The target was the HTH-type transcriptional regulator Hpr from Bacillales.

Target sequence: MDHQIPCSLKQSVMFSHKVAQLSKALWKSVEKDWQTWIKPFDLNINEHHILWIAYHLDGASISDIAKFGVMHVSTAFNFSKKLEERGLLVFSKKENDKRNTYVCLTKEGQELFLQTLEAYEPTTYGVYEGALPIRNLYGKFPEFSELISIVRHIYGPDFVEMFEETLHKFDEEFTEQEGKLVKKK

Starting minibinder: HLTPAEKEFADLLEEFKAAAQKYREEGNSETLDELEGVFIEIAMLAAADKNLADRYKEVEQMIEEAIDQ

Predicted complex (target, then binder):
């Protein structure tokens, strides 16, 4: 016998439609604002996401970039190659039997990524502005624990662990001084 | 007569087809990692040799189809 708690077909349709509407609306807002933020650096969203991952993880395999960046492995490779051609990262192989190819940021790539962080303006980010009333009411931004649980089921625990690790690395490395992000010293 | 790069590409393409079949049969993270690894070796080879560009585009299509199934 199945251990699942039954739900009606109507409930499942309503749930699935709500998730589809909300996720599409949120992504479209984030997509627009993210691209606007990084356009002055001649980057697209996938390229900037590669920089974020490689910066905070001190390098990453192309397969990990594809998984954690939510892109095809061919996309991850092609945009990494474009970044390499700009002198922002290098490809490398580690000595092992696995067929892993890694990217690591050059000094120039690290500096460009840091410039994008310096250029970030929260007031131009619709989801940040939309979340302010919630933060004012509860003293913190939404945690999204239920959404994280759903995403963990879909993409596996490694996806969530990488996401959380990049945020922890950011938190460890950066602080705010006079309205700007600066490295902790 | 195949150049050394064309011979290496042909060998990797055979490995790719085998890895794609194994991923189709088993569908787990280990077989996906192997498939992607062989793809990336092909991509690196093709990036260094413009005579392989058209053949690389075919392999791009193959891996997208293999993963999206």
């Amino acid at each position: 016998m199945d251990h699942q708690i039954p739900c009606s077909l109507k409930q499942s349709v309503m749930f699935s439609h709500k998730v589809a509407q909300l996720s599409k609306a949120l992504w479209k807002s984030v997509e627009k604002d993210w691209q606007t933020w990084i356009k002055p650096f001649d980057l697209n969203i996938n390229e900037h996401h590669i920089l974020w991952i490689a910066y905070h993880l001190d390098g990453a395999s192309i397969s990990d970039i594809a998984k954690f960046g939510v892109m095809h492995v061919s996309t991850a490779f092609n945009f990494s190659k474009k970044l390499e051609e700009r002198g922002l990262l290098v490809f490398s192989k580690k000595e092992n039997d696995k067929r892993n190819t890694y990217v690591c940021l050059t000094k120039e790539g690290q500096e460009l990524f840091l410039q994008t962080l310096e250029a970030y303006e929260p007031t131009t980010y619709g989801v940040y502005e939309g979340a302010l009333p919630i933060r004012n009411l509860y003293g913190k931004f939404p945690e999204f624990s239920e959404l994280i649980s759903i995403v963990r089921h879909i993409y596996g625990p490694d996806f969530v662990e990488m996401f959380e690790e990049t945020l922890h690395k950011f938190d460890e490395e950066f602080t705010e001084q006079e309205g700007k992000l600066v490295k902790k010293k | 007569h195949l150049t050394p790069a064309e011979k290496e590409f042909a060998d990797l393409l055979e490995e790719f087809k085998a890895a794609a079949q194994k991923y189709r049969e088993e569908g787990n993270s280990e077989t996906l990692d192997e498939l992607e690894g062989v793809f990336i070796e092909i991509a690196m080879l093709a990036a260094a040799d413009k005579n392989l560009a058209d053949r690389y585009k075919e392999v791009e299509q193959m891996i997208e189809e293999a993963i999206d199934q």

All structures and binding effects were computed rather than measured, and may be mistaken.

The first replacement, p.Ile40Glu, rendered the binder less potent in the prediction. On binder helix 2, Ile40 had rested against target Ile62, Val73 and Thr101. Glutamate gave up Val73 while gaining hydrogen bonds to Ser63 and the Thr101 backbone, which probably did not repay the cost of partly burying a charge. The starting sequence remained the working design.

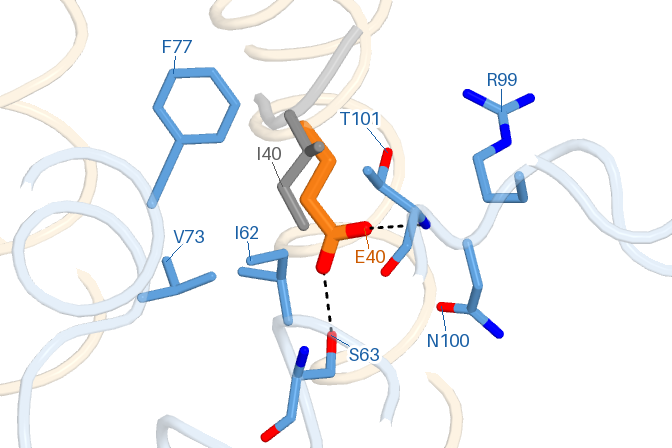
The p.Ile40Glu site, with the old side chain gray, the new one orange and target residues, including Ile62, Ser63, Val73 and Thr101, blue. Throughout, dashed lines are the polar contacts of just the one model drawn; a bond that most other predictions lack is treated as absent in the text.

Were the binder to take on p.Met44Arg, the predicted result would be weaker binding. Met44, on helix 2, had lain against target Phe77 and Phe91, whereas arginine could not be placed reliably. Those rings likely suited a flexible, nonpolar side chain better than a charged one, and methionine stayed.

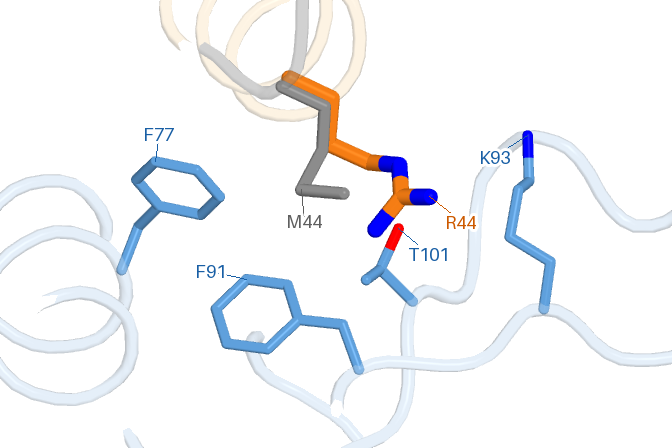
The p.Met44Arg site with target Phe77, Phe91, Lys93 and Thr101.

With p.Glu41Asp included, the binder was expected to track the working design closely. Shortening this helix 2 acid traded a salt bridge to target Arg99 for one to Lys93, and binder Glu15, on helix 1, also lost its bridge to Arg99. The new pairing may have offset those losses. The variant was not adopted.

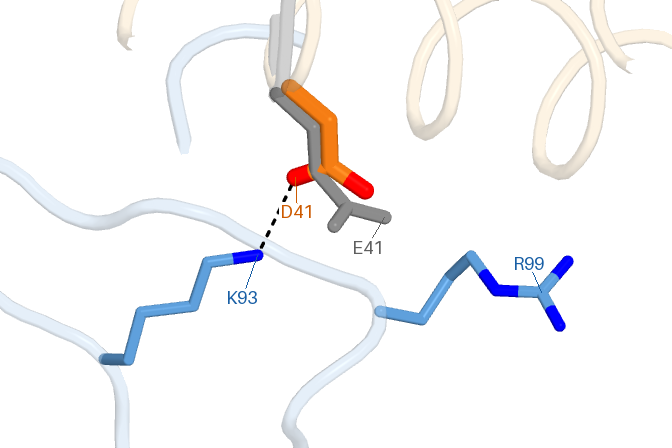
The p.Glu41Asp site with target Lys93 and Arg99.

Owing to p.Ala43Val, the modelled complex weakened sharply. Ala43, on helix 2, had set its methyl group against target Phe77. Valine's position was uncertain, so crowding by the branched side chain was only an inference. Alanine was retained.

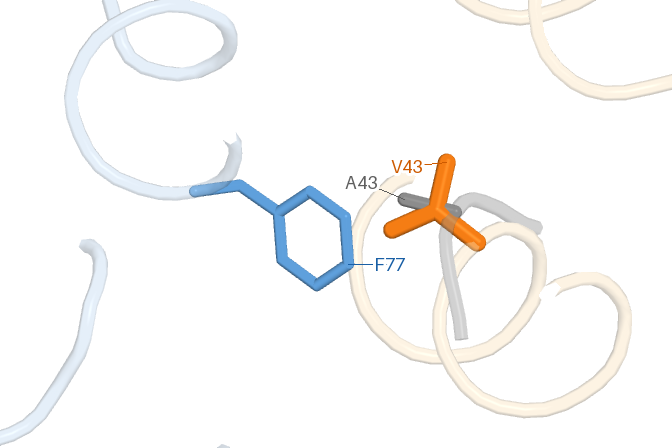
The p.Ala43Val site with target Phe77.

Next came p.Glu36Lys + p.Glu41Gln, both on helix 2, and the predicted verdict was a loss. Lys36 still touched target Val73 but lacked glutamate's hydrogen bond to Ser63. Neutral Gln41 lost the salt bridge to target Arg99 and merely grazed Lys98. Either change could have been responsible, and neither was kept.

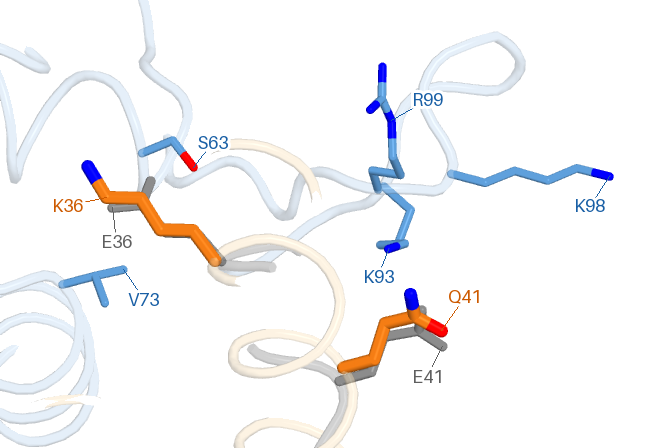
The p.Glu36Lys + p.Glu41Gln sites with target Ser63, Val73, Lys98 and Arg99.

The pair p.Ile40Val + p.Glu64Asp rendered the binder more potent in the prediction. Val40 kept target Ile62 and Thr101 while releasing Val73. On helix 3, Asp64 preserved the contact with target His72 and the hydrogen bond to Ser74. Elsewhere, binder Glu34 settled against target Arg99. Shorter side chains of similar chemistry may have let the helices seat better, though neither replacement was tested alone. This variant became the working design.

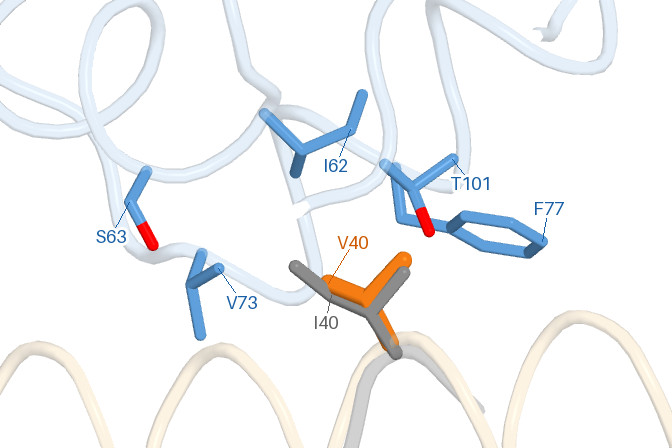
The p.Ile40Val site with target Ile62, Val73, Phe77 and Thr101.

When the binder took on p.Ile63Val, the computed result was improved binding. This helix 3 position met target Val73 both before and after, so the contacts did not explain the gain. Val63 was carried forward.

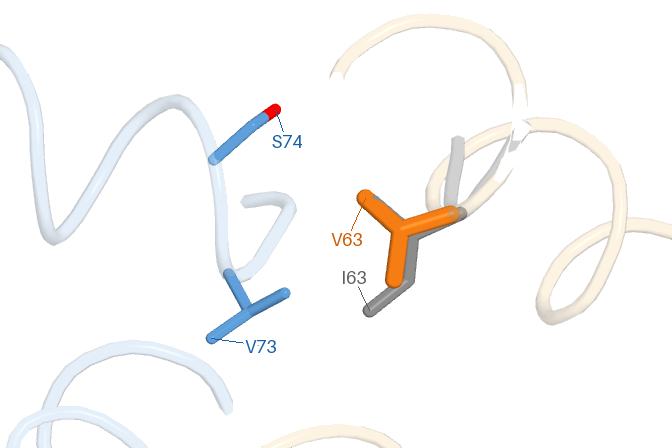
The p.Ile63Val site with target Val73 and Ser74.

As long as it carried p.Glu60Thr + p.Asp68His, the binder was predicted to fall far short of the working design. Both lay on helix 3, where Glu60 had leaned on target Ser74 and hydrogen-bonded to Asn78, and Asp68 had nestled against and hydrogen-bonded to target His72. The replacements lost those bonds and only brushed Ser74 and His72, while binder Asp64 also lost its His72 contact. This polar network appeared important, although the damage could not be assigned to either replacement. Both were dropped.

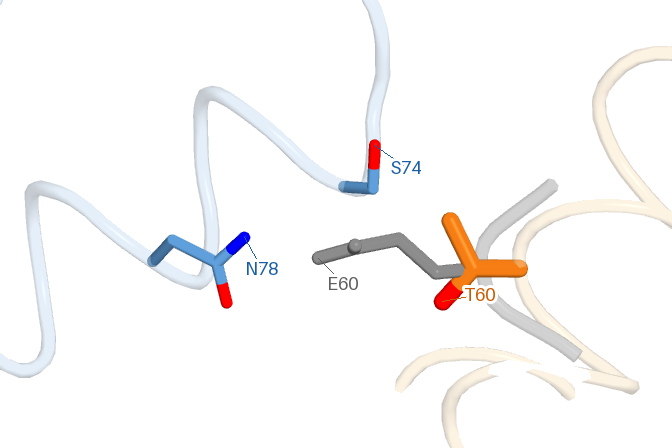
The p.Glu60Thr site with target Ser74 and Asn78.

Owing to p.Val40Tyr, the predicted complex became much weaker. Val40 had fitted against target Ile62 and Thr101, but no dependable placement emerged for tyrosine. Its ring was plausibly too bulky for the site, and valine stayed.

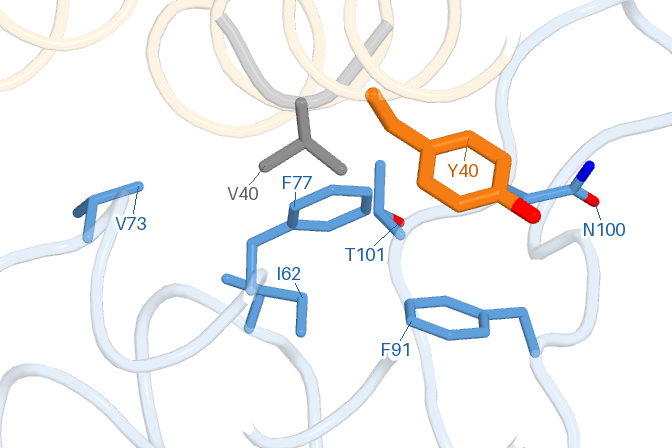
The p.Val40Tyr site with target Ile62, Val73, Phe77, Phe91 and Thr101.

For p.Ala66Val, the computed verdict was neutral. Neither side chain at this helix 3 position made lasting contact with the target, which probably explained the indifference. The working design kept alanine.

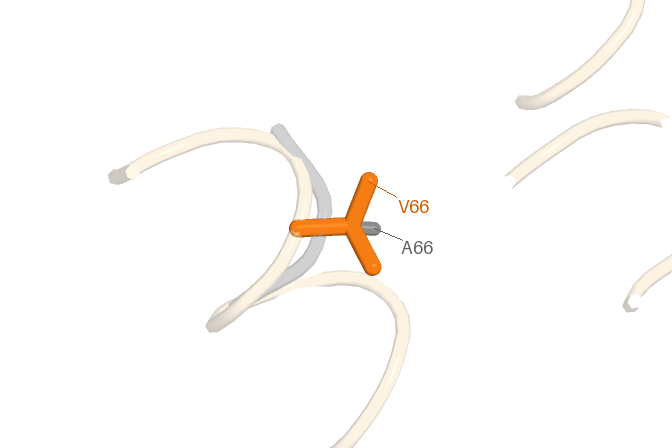
The p.Ala66Val site, with no target residue near enough to be drawn.

The replacement p.Ala43Trp rendered the binder far less potent in the prediction. Alanine's contact with target Phe77 gave way to a tryptophan that could not be positioned with confidence. Together with the valine result, this suggested too little room for a larger side chain, even one capable of aromatic stacking. Ala43 stayed.

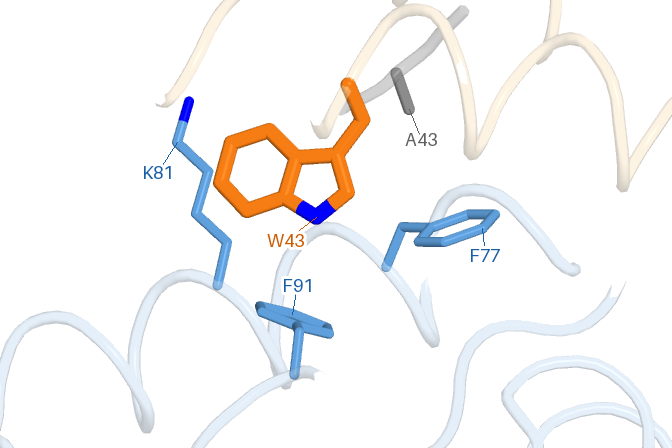
The p.Ala43Trp site with target Phe77, Lys81 and Phe91.

Were the binder to take on p.Ala47Gly + p.Asp64Gly, the expected result would be weaker binding. Ala47, on helix 2, had by then only skimmed target Phe77 and Lys81, and glycine held no stable contact. Gly64 lost the hydrogen bond to target Ser74 and scarcely reached His72, while binder Glu34 no longer lay against target Arg99. Glycine may also have loosened the helices. These effects could not be separated, and the pair was set aside.

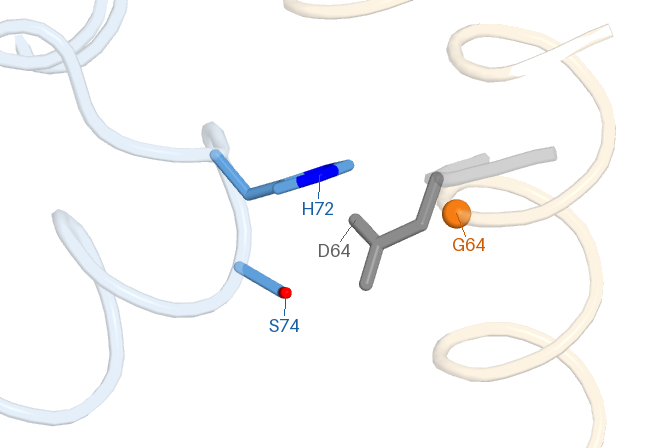
The p.Asp64Gly site with target His72 and Ser74.

With p.Val40Thr + p.Asp68Thr included, the binder was predicted to underperform the working design. Thr40 kept valine's contacts with target Ile62 and Thr101 but brought a hydroxyl into a largely nonpolar site. Thr68 lost the hydrogen bond to target His72, leaving a glancing contact. Either could have cost affinity, and neither was carried forward.

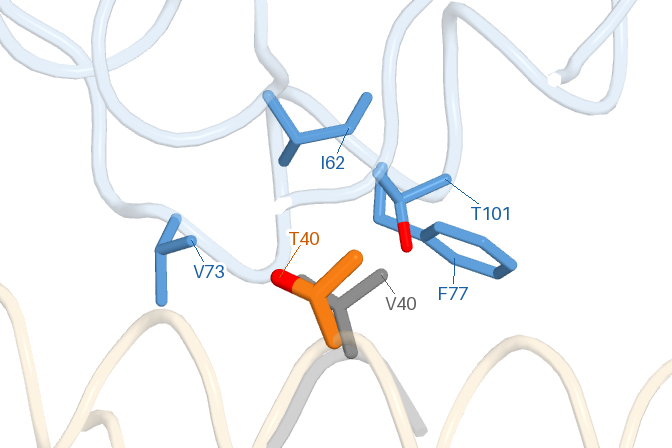
The p.Val40Thr site with target Ile62, Val73, Phe77 and Thr101.

After p.Glu34Gln, the modelled complex stayed about as strong as before. On helix 2, Glu34 had lain along target Arg99 and formed a salt bridge with it, whereas glutamine hardly touched it. That bridge seemed dispensable, perhaps because binder Glu15 and Glu41 could also pair with Arg99. The working design was unchanged.

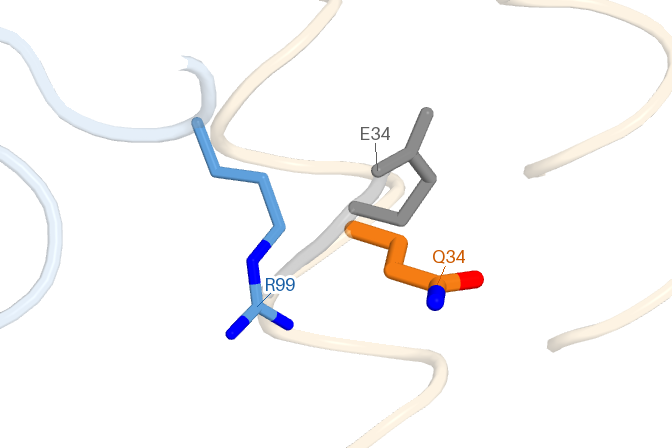
The p.Glu34Gln site with target Arg99.

For p.Asp33Glu + p.Ala66Val, the predicted verdict was a gain. On helix 2, Asp33 had made no lasting target contact, but the longer glutamate reached target Asn100, resting against it and forming a hydrogen bond despite the like charge of target Asp97 nearby. Binder Val40 also gained contact with target Phe77. Val66 still held no steady contact and had been neutral alone, so Glu33 was the likelier cause. Both were kept.

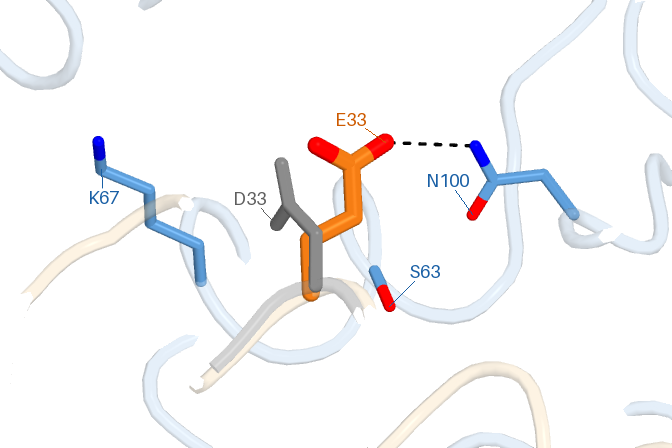
The p.Asp33Glu site with target Ser63, Lys67 and Asn100.

The best design overall thus carried p.Asp33Glu + p.Ile40Val + p.Ile63Val + p.Glu64Asp + p.Ala66Val. It was predicted to bind far better than the starting minibinder, through a confidently modelled interface.

Final sequence: HLTPAEKEFADLLEEFKAAAQKYREEGNSETLEELEGVFVEIAMLAAADKNLADRYKEVEQMVDEVIDQ

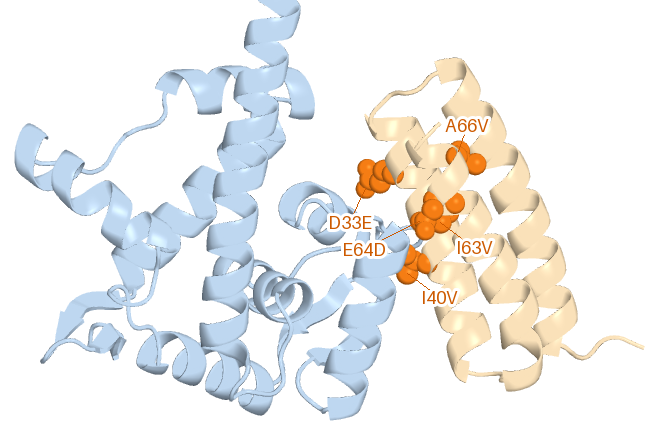
The whole final complex, with the target pale blue, the binder pale orange and side chains that differ from the start as orange spheres.

The predictions favored a compact, nonpolar center on binder helix 2: valine at 40 against target Ile62, Phe77 and Thr101, alanine at 43 against Phe77, and methionine at 44 against Phe77 and Phe91. Binder Phe39 and Val63 covered target Val73.

Around that center, they favored mostly acidic partners for the target's polar residues. On helix 3, Glu60 hydrogen-bonded to target Asn78, Asp64 to Ser74, and Asp68 to His72. On helix 2, Glu33 reached target Asn100 and Glu36 reached Ser63. These positions were changed only in paired replacements, so their individual worth remained uncertain. Binder Tyr56 also bonded to Asn78 but, like Phe39, was never varied. Binder Glu15, Glu34 and Glu41 paired with target Arg99, a more forgiving region that tolerated glutamine at 34 or aspartate at 41.

The predictions argued most strongly against enlarging Ala43, placing a bulky ring at 40, or giving up the acids at 60 and 68 together. They also disfavored glutamate at 40, arginine at 44, glycines at both 47 and 64, threonines at both 40 and 68, and the joint loss of the acids at 36 and 41.